Student: Here are the two sequences.

The target, a carboxylate–amine ligase or possibly one domain of it: MKYKLFRSPGDLDKAVRKHELVAVETGKNIDDVADALIRAVRDDLAEMPEYAHCETAAYAPEPVQEHRRVRRYQYEMMGVVYPQYAEKNILIDYGVIEEAE

The starting binder, a nanobody of 121 residues: EVQLVESGGGLVQAGGSLRLSCAASGRTSRIIQYGWFRQAPGKERTFVARILPLSDFTYYADSVKGRFTISRDNAKNTVYLQMNSLKPEDTAIYYCAAHDLRNRSGEYNYWGQGTQVTVSS

The predicted pose of the binder on its target:
């Protein structure tokens, strides 16, 4: 199975990064590639200069909820940015497309 | 979903210590941040401390640095606030809060009912 990680564009702010392919991982199933995808999200956040001084986290892939399922993504992931002085976190959405080889 | 219950509040003399507990129950696996907030009578609720569950990274308001410590016990699903060198200015209702990953606003979306801390001079 091939797993393509995309940064999904937000619908709220023009400063949100465009929808882009971030990484491609190969494995038997989503659990086999989960750690690699988490690392890819963390690396993507680390390359964003606007957040260079912020603590960040990446969360494991979850199946897209049935009521929010989009035809393209089978899993969703979250990157989180924790600004030092703010109570409000910044959430960056990622989508994962599962493809047969 | 998530329920938060604070405990450990009470009356204490200035210079004393208290430990607050926040028991989290329900679907807590997606909580990305826990925080403590406080509200003095007639004032707005203000930030005290936060902890990130994945990394245990902590952050404190300037007014409590060096005196308060936030921590977690994963086995008990409980967040603590150890308050040392208490001052009358620390008198407030203390609230535990959590941010669930599913709340895309970036804000805390679960709140406890609060526990009263009173510091006498």
């Amino acid at each position: 199975m091939k797993y393509k990680l995309f940064r999904s564009p937000g619908d709220l702010d023009k400063a949100v990064r465009k929808h882009e392919l971030v990484a491609v991982e190969t494995g038997k199933n989503i659990d086999d590639v989960a750690d690699a995808l988490i690392r890819a999200v963390r690396d993507d956040l680390a390359e964003m200069p606007e957040y260079a001084h912020c603590e960040t986290a990446a969360y494991a892939p979850e199946p897209v909820q049935e009521h929010r399922r989009v035809r393209r993504y089978q899993y969703e992931m979250m990157g989180v940015v924790y600004p030092q002085y703010a109570e409000k976190n910044i959430l960056i959405d990622y989508g994962v497309i599962e493809e047969a080889e | 979903e998530v329920q938060l219950v604070e405990s450990g509040g009470g009356l204490v003399q200035a210079g004393g210590s208290l430990r607050l507990s926040c028991a989290a129950s329900g679907r807590t696996s997606r909580i990305i941040q826990y925080g403590w907030f406080r509200q003095a009578p007639g004032k707005e609720r203000t930030f005290v401390a936060r902890i990130l569950p994945l990394s245990d990274f902590t952050y404190y308001a300037d007014s409590v640095k060096g005196r308060f410590t936030i921590s977690r016990d994963n086995a008990k699903n409980t967040v603590y606030l150890q308050m040392n060198s208490l001052k009358p200015e620390d008198t407030a209702i203390y609230y535990c809060a959590a941010h669930d990953l599913r709340n895309r606003s970036g804000e805390y979306n679960y709140w406890g009912q609060g526990t009263q801390v009173t510091v006498s001079s």

Where do they meet?

Tutor: The site spans the target's strand residues Ala57, Ala58, Tyr59, Met78, Val80, Tyr82, Leu91 and Asp93, and its loop residues Glu55, Pro83, Gln84, Tyr85, Lys88 and Asn89. Numbering is sequential along each chain, with no antibody scheme. All structures and outcomes here come from computation, not experiment. Each step mutates the template, meaning the best binder so far, and is compared with it.

Student: If we introduce F57H, should we expect the binder to improve?

Tutor: Yes, improvement is expected. In CDR2, Phe57 only packs against the target's Glu55. Histidine keeps that packing and adds a hydrogen bond, and the binder's Ser55 now bonds to the same glutamate, although its Arg50 loses hydrogen bonds. A polar ring probably suits an acidic neighbour better. F57H enters the template.

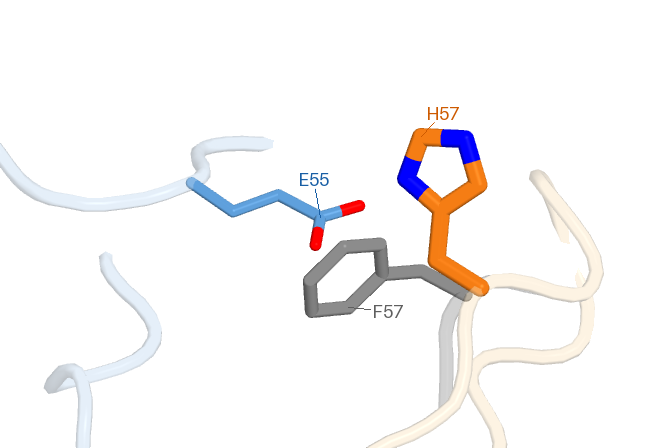
F57H beside the target's Glu55, with the old side chain gray, the new one orange and target residues blue. The close-ups each come from a single predicted structure, whose polar contacts are dashed; some don't hold up in repeat predictions, and the text doesn't count them.

Student: How would R30G/I32V/S55L change the interaction?

Tutor: It is predicted to weaken it, so the template stands. In CDR1, Gly30 gives up arginine's salt bridge to the target's Glu62, while Val32 keeps isoleucine's contacts with the target's Tyr59, Val80 and Tyr82. In CDR2, Leu55 loses serine's hydrogen bond to the target's Glu55. Either loss could matter.

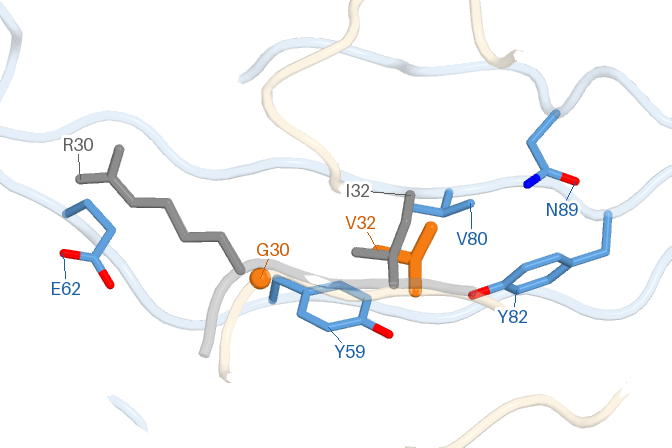
R30G and I32V with the target's Tyr59, Glu62, Val80 and Tyr82.

Student: Is R50K affinity-enhancing, affinity-reducing or affinity-neutral?

Tutor: Affinity-neutral in the prediction, and it is not kept. Arg50 in CDR2 only grazes the target's Glu55 and Tyr82. Lysine hydrogen-bonds to the backbone of the target's Pro83, but with no evident net benefit.

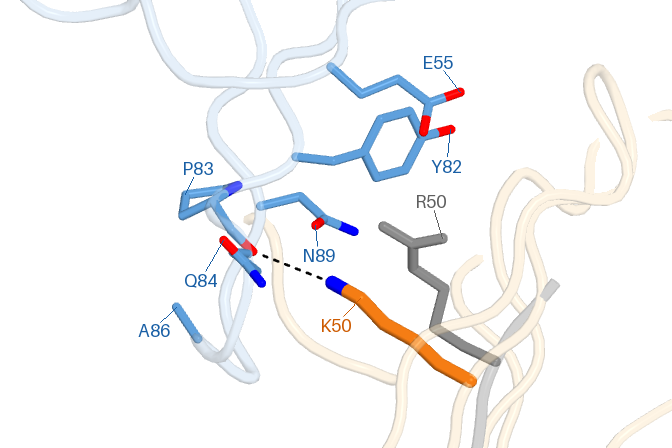
R50K near the target's Glu55, Tyr82 and Pro83.

Student: Can you help me understand how Q33I affects recognition?

Tutor: Modelled recognition suffers, so Gln33 stays. Both side chains at this CDR1 position pack against the target's Tyr82, and the contacts do not explain the decline. Perhaps a polar amide fits here better than a branched hydrocarbon.

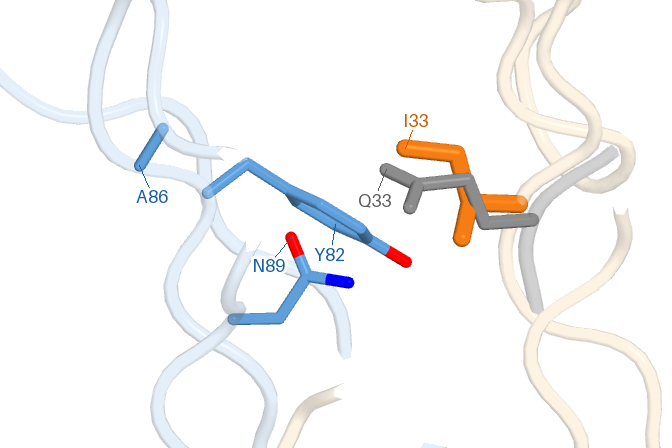
Q33I beside the target's Tyr82, Ala86 and Asn89.

Student: What is the expected outcome of L54P/L101G/S105N?

Tutor: Probably much diminished binding, with no reliable placement of the binder. In the template, which we keep, Leu54 in CDR2 and Leu101 in CDR3 both rest on the target's Tyr59, and Leu101 also on its Met78. Ser105 hardly makes contact. Losing hydrophobic cover is a plausible cause, though no mutation is isolated.

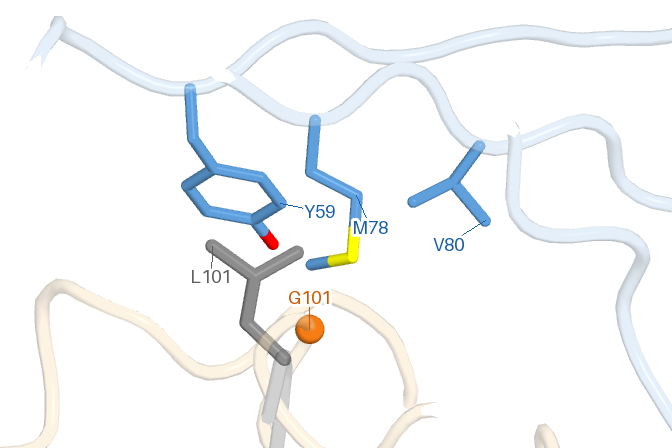
L101G with the target's Tyr59, Met78 and Val80.

Student: Should we expect I32L/R104W/S105Y to help?

Tutor: No, expect a large decline, and the complex becomes too uncertain to read. The template keeps Ile32, which lies against the target's Tyr59 and Val80, and Arg104 in CDR3, which forms a salt bridge with the target's Asp93. Tryptophan cannot supply that charge, but the reshaped residue 32 or bulkier residue 105 could also be responsible.

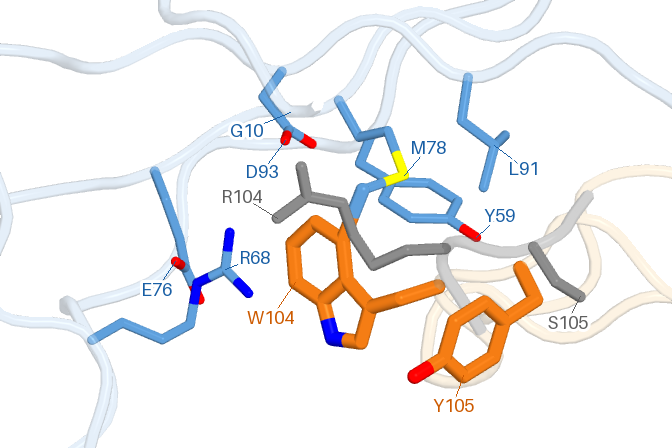
R104W and S105Y near the target's Arg68, Glu76, Met78 and Asp93.

Student: What would R50F do to the interaction?

Tutor: It would weaken it, by prediction, and is dropped. Arg50 makes only glancing contact, yet the phenylalanine variant finds no convincing position. Since lysine is tolerated, this spot may prefer a flexible, positive side chain to a rigid ring.

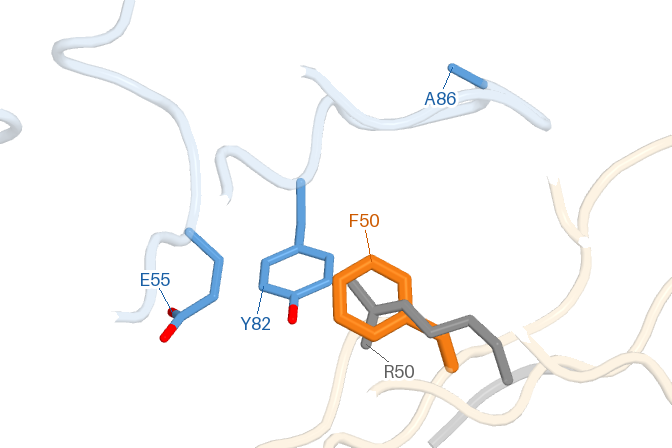
R50F near the target's Glu55, Tyr82 and Ala86.

Student: How would you categorise S55G?

Tutor: As predicted to reduce affinity, so Ser55 stays. Glycine lacks the hydroxyl that can bond to the target's Glu55, and it may loosen CDR2. The variant's placement is uncertain, so this is an inference, though the leucine variant loses that bond too.

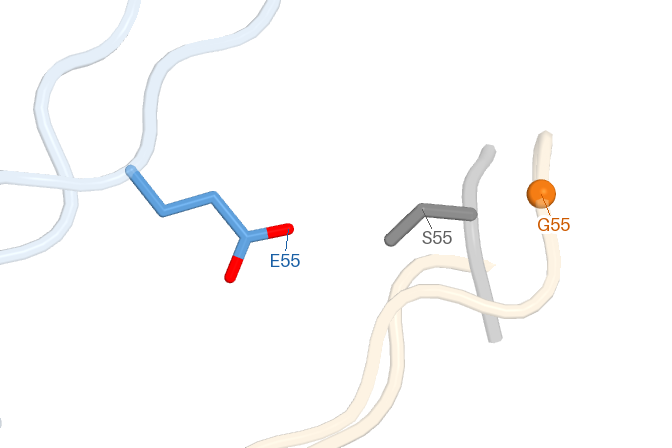
S55G beside the target's Glu55.

Student: How does L52P affect recognition?

Tutor: Computed recognition looks essentially the same, and Leu52 stays. This CDR2 leucine packs against the target's Glu55 and Tyr82, whereas proline keeps only Tyr82. The binder gains hydrogen bonds through Ile31, Gln33 and Arg50 but loses them through His57 and His99, which may even out.

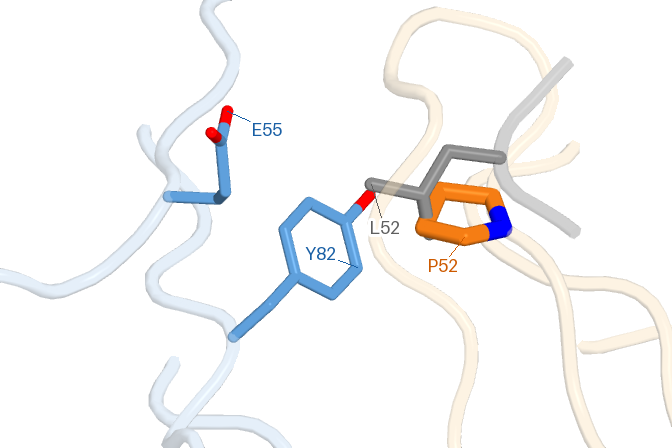
L52P with the target's Glu55 and Tyr82.

Student: What binding outcome is expected for R30P?

Tutor: Probably improved binding, and it joins the template. The salt bridge to the target's Glu62 goes, and proline packs against the target's Tyr59 instead. The binder's own Tyr59 also trades packing on the target's Tyr85 for a hydrogen bond to its Glu55. Ring packing, or a stiffer CDR1, may be worth more than the charge pair.

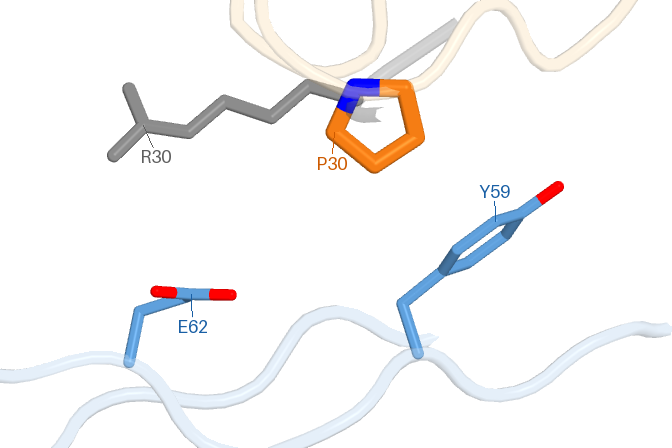
R30P with the target's Tyr59 and Glu62.

Student: If we introduce L101I, should the binder improve?

Tutor: No, expect no meaningful change, and the template stands. Isoleucine covers the target's Tyr59 and Met78 as leucine does, so this patch seems to accept either shape. The binder's Arg104 loses a salt bridge to the target's Glu76 at no apparent cost.

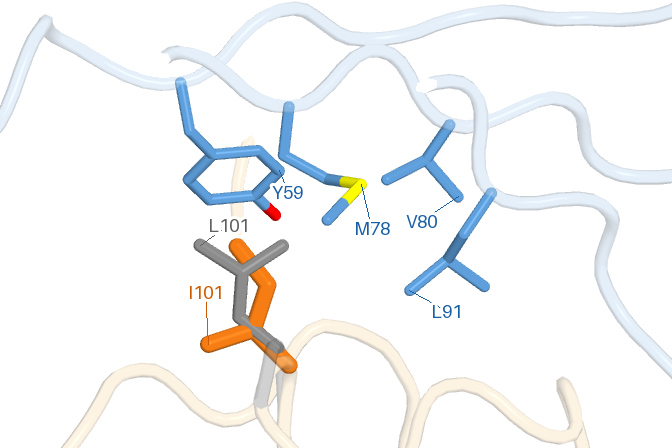
L101I with the target's Tyr59, Met78, Val80 and Leu91.

Student: How would H57N change the interaction?

Tutor: The prediction is that it likely wouldn't, so His57 remains. Asparagine also packs against the target's Glu55 and hydrogen-bonds to it. That suggests the advantage over phenylalanine lies in polar bonding, with no need for a ring.

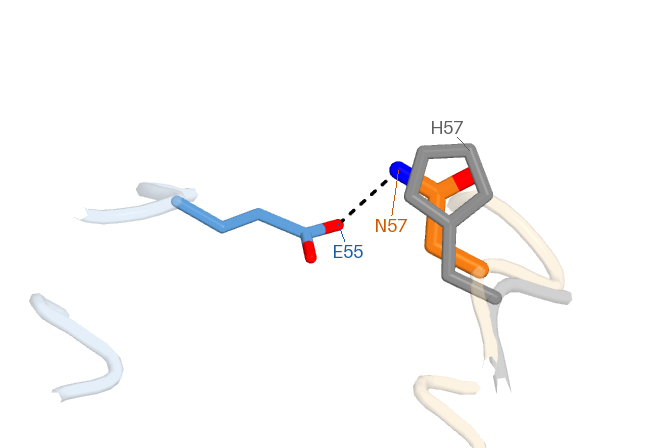
H57N beside the target's Glu55.

Student: Which category fits I32A/R50Y/S55G?

Tutor: Strongly affinity-reducing in the model, which yields no dependable arrangement, so it is discarded. Alanine shrinks the side chain lying on the target's Tyr59 and Val80, tyrosine puts a ring at the lightly engaged position 50, and glycine removes the hydroxyl facing the target's Glu55. S55G is unfavorable alone, but each mutation's share here is unknown.

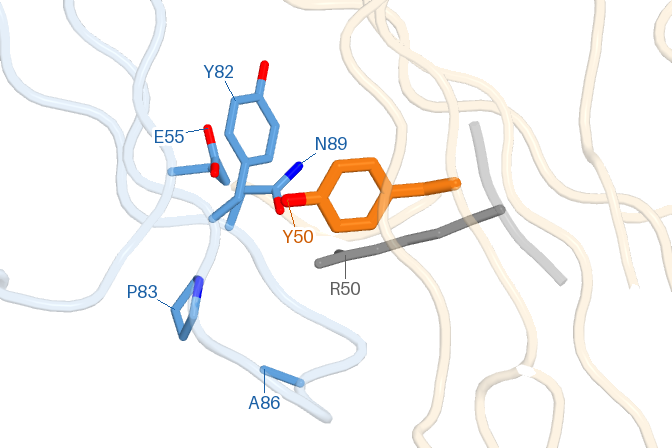
R50Y near the target's Glu55, Tyr82, Pro83 and Asn89.

Student: I wonder what R50K/P53D/L101I does for recognition.

Tutor: Predicted recognition improves, and all three enter the template. Lys50 bonds to the backbone of the target's Pro83, and Ile101 preserves the packing on its Tyr59 and Met78. In CDR2, Pro53 has no steady contact, whereas Asp53 hydrogen-bonds to the target's Tyr59. The binder's Arg104 also loses both its salt bridge to the target's Glu76 and its close approach to the like-charged Arg68. R50K and L101I each look neutral alone, which points toward Asp53, but the combination may be what counts.

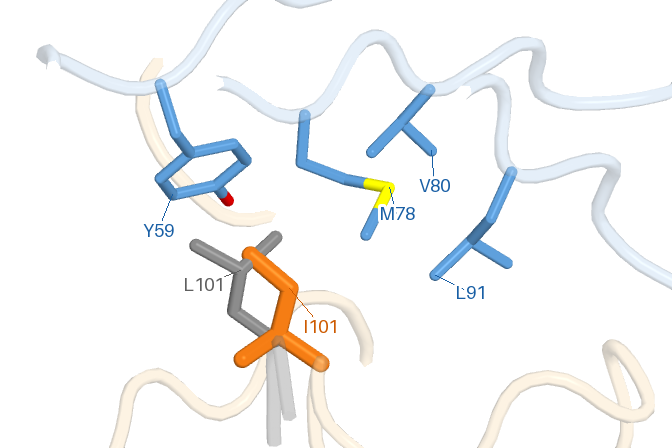
L101I, one of this step's mutations, with the target's Tyr59, Met78, Val80 and Leu91.

Student: What outcome should we expect from I32Q/R104F/S105I?

Tutor: Probably far weaker binding, with no trustworthy geometry, so the template holds. Glutamine brings a polar group to Ile32's hydrophobic contact. Phenylalanine cannot reproduce the salt bridge to the target's Asp93 that Arg104 makes while lying along its Met78 and Leu91. Ser105 merely brushes the target's Lys88. The effects cannot be separated.

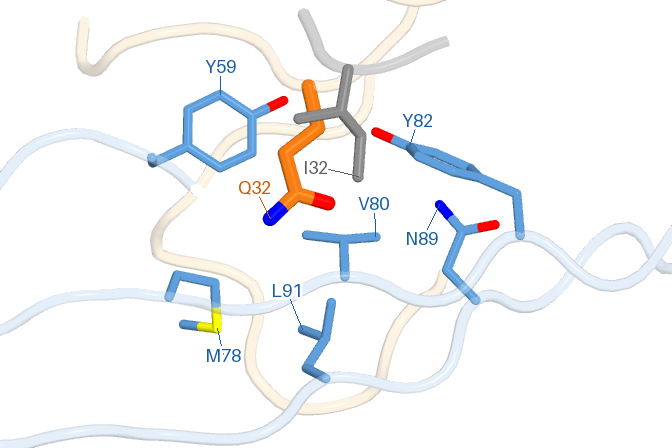
I32Q with the target's Tyr59, Val80 and Tyr82.

Student: Should we expect E107Y to improve the binder?

Tutor: No, expect little change, and Glu107 stays. This CDR3 glutamate packs against the target's Lys88 and forms a salt bridge with it. Tyrosine keeps just the packing, so the charge pair appears replaceable.

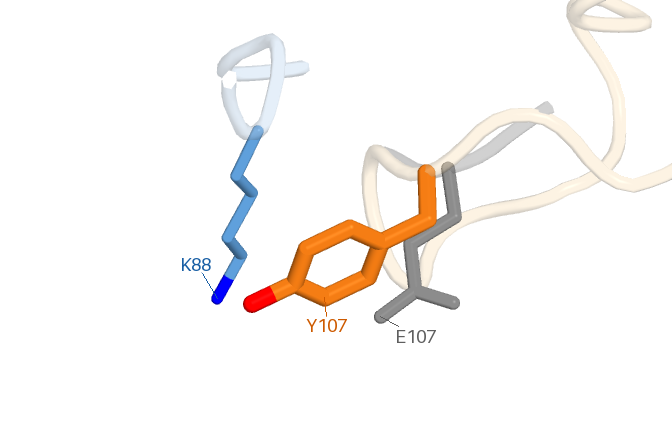
E107Y beside the target's Lys88.

Student: How would L52Y alter the interaction?

Tutor: It is predicted to weaken it greatly, and is not kept. The binder no longer settles clearly on the site. Leucine fits against the target's Glu55 and Tyr82, and the smaller proline is tolerated, so tyrosine may be too bulky.

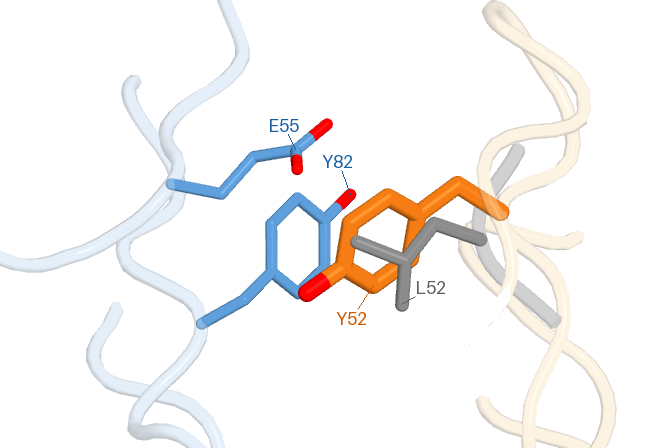
L52Y with the target's Glu55 and Tyr82.

Student: And how would you categorise L52F?

Tutor: As strongly affinity-reducing by prediction, again without a credible placement, so Leu52 stays. Phenylalanine lacks tyrosine's hydroxyl and also fares badly, which suggests the ring itself crowds the space beside the target's Glu55 and Tyr82.

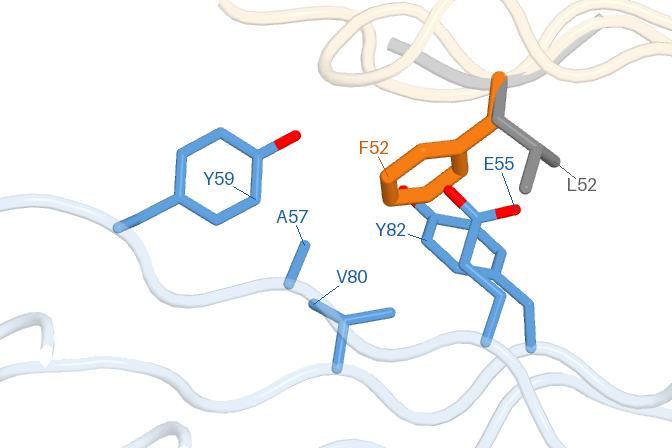
L52F laid onto the template's pose, with the target's Glu55, Ala57, Tyr59, Val80 and Tyr82.

Student: Which design comes out best overall?

Tutor: The one carrying R30P/R50K/P53D/F57H/L101I. It is predicted to bind far better than the start, with moderate confidence in the modelled interface.

Its sequence is: EVQLVESGGGLVQAGGSLRLSCAASGRTSPIIQYGWFRQAPGKERTFVAKILDLSDHTYYADSVKGRFTISRDNAKNTVYLQMNSLKPEDTAIYYCAAHDIRNRSGEYNYWGQGTQVTVSS

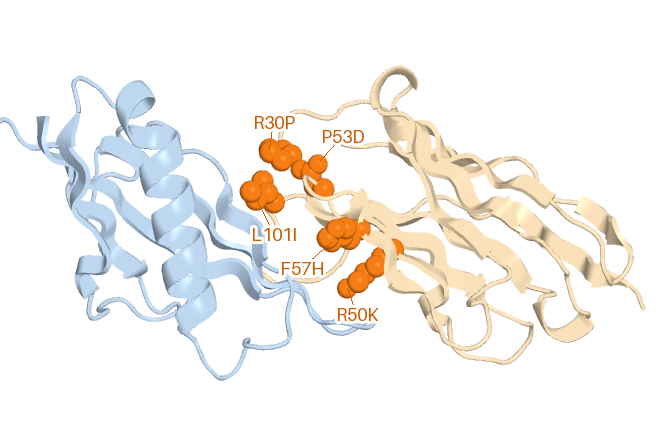
The final complex, with the target pale blue, the binder pale orange and side chains that differ from the start as orange spheres.

Student: So what does this target want from a binder?

Tutor: The predictions favor nonpolar cover over the target's Tyr59, Val80 and Met78, supplied by the binder's Pro30, Ile32, Leu54 and either leucine or isoleucine at 101. Asp53 adds a hydrogen bond to that tyrosine. Around the target's Glu55 they favor hydrogen-bond donors: serine at binder position 55 and histidine or asparagine at 57. Beside the target's Tyr82, they favor glutamine at 33, lysine or arginine at 50, and leucine or proline at 52.

In CDR3, the best design keeps Arg104 paired with the target's Asp93, and His99 and the Gly106 backbone bonded to its Asn89, though none of these is tested alone. The predictions argue against aromatic rings at binder positions 50 and 52, isoleucine at 33 and glycine at 55. They also disfavor the combinations that replace Ile32, Arg104 or both leucines at 54 and 101.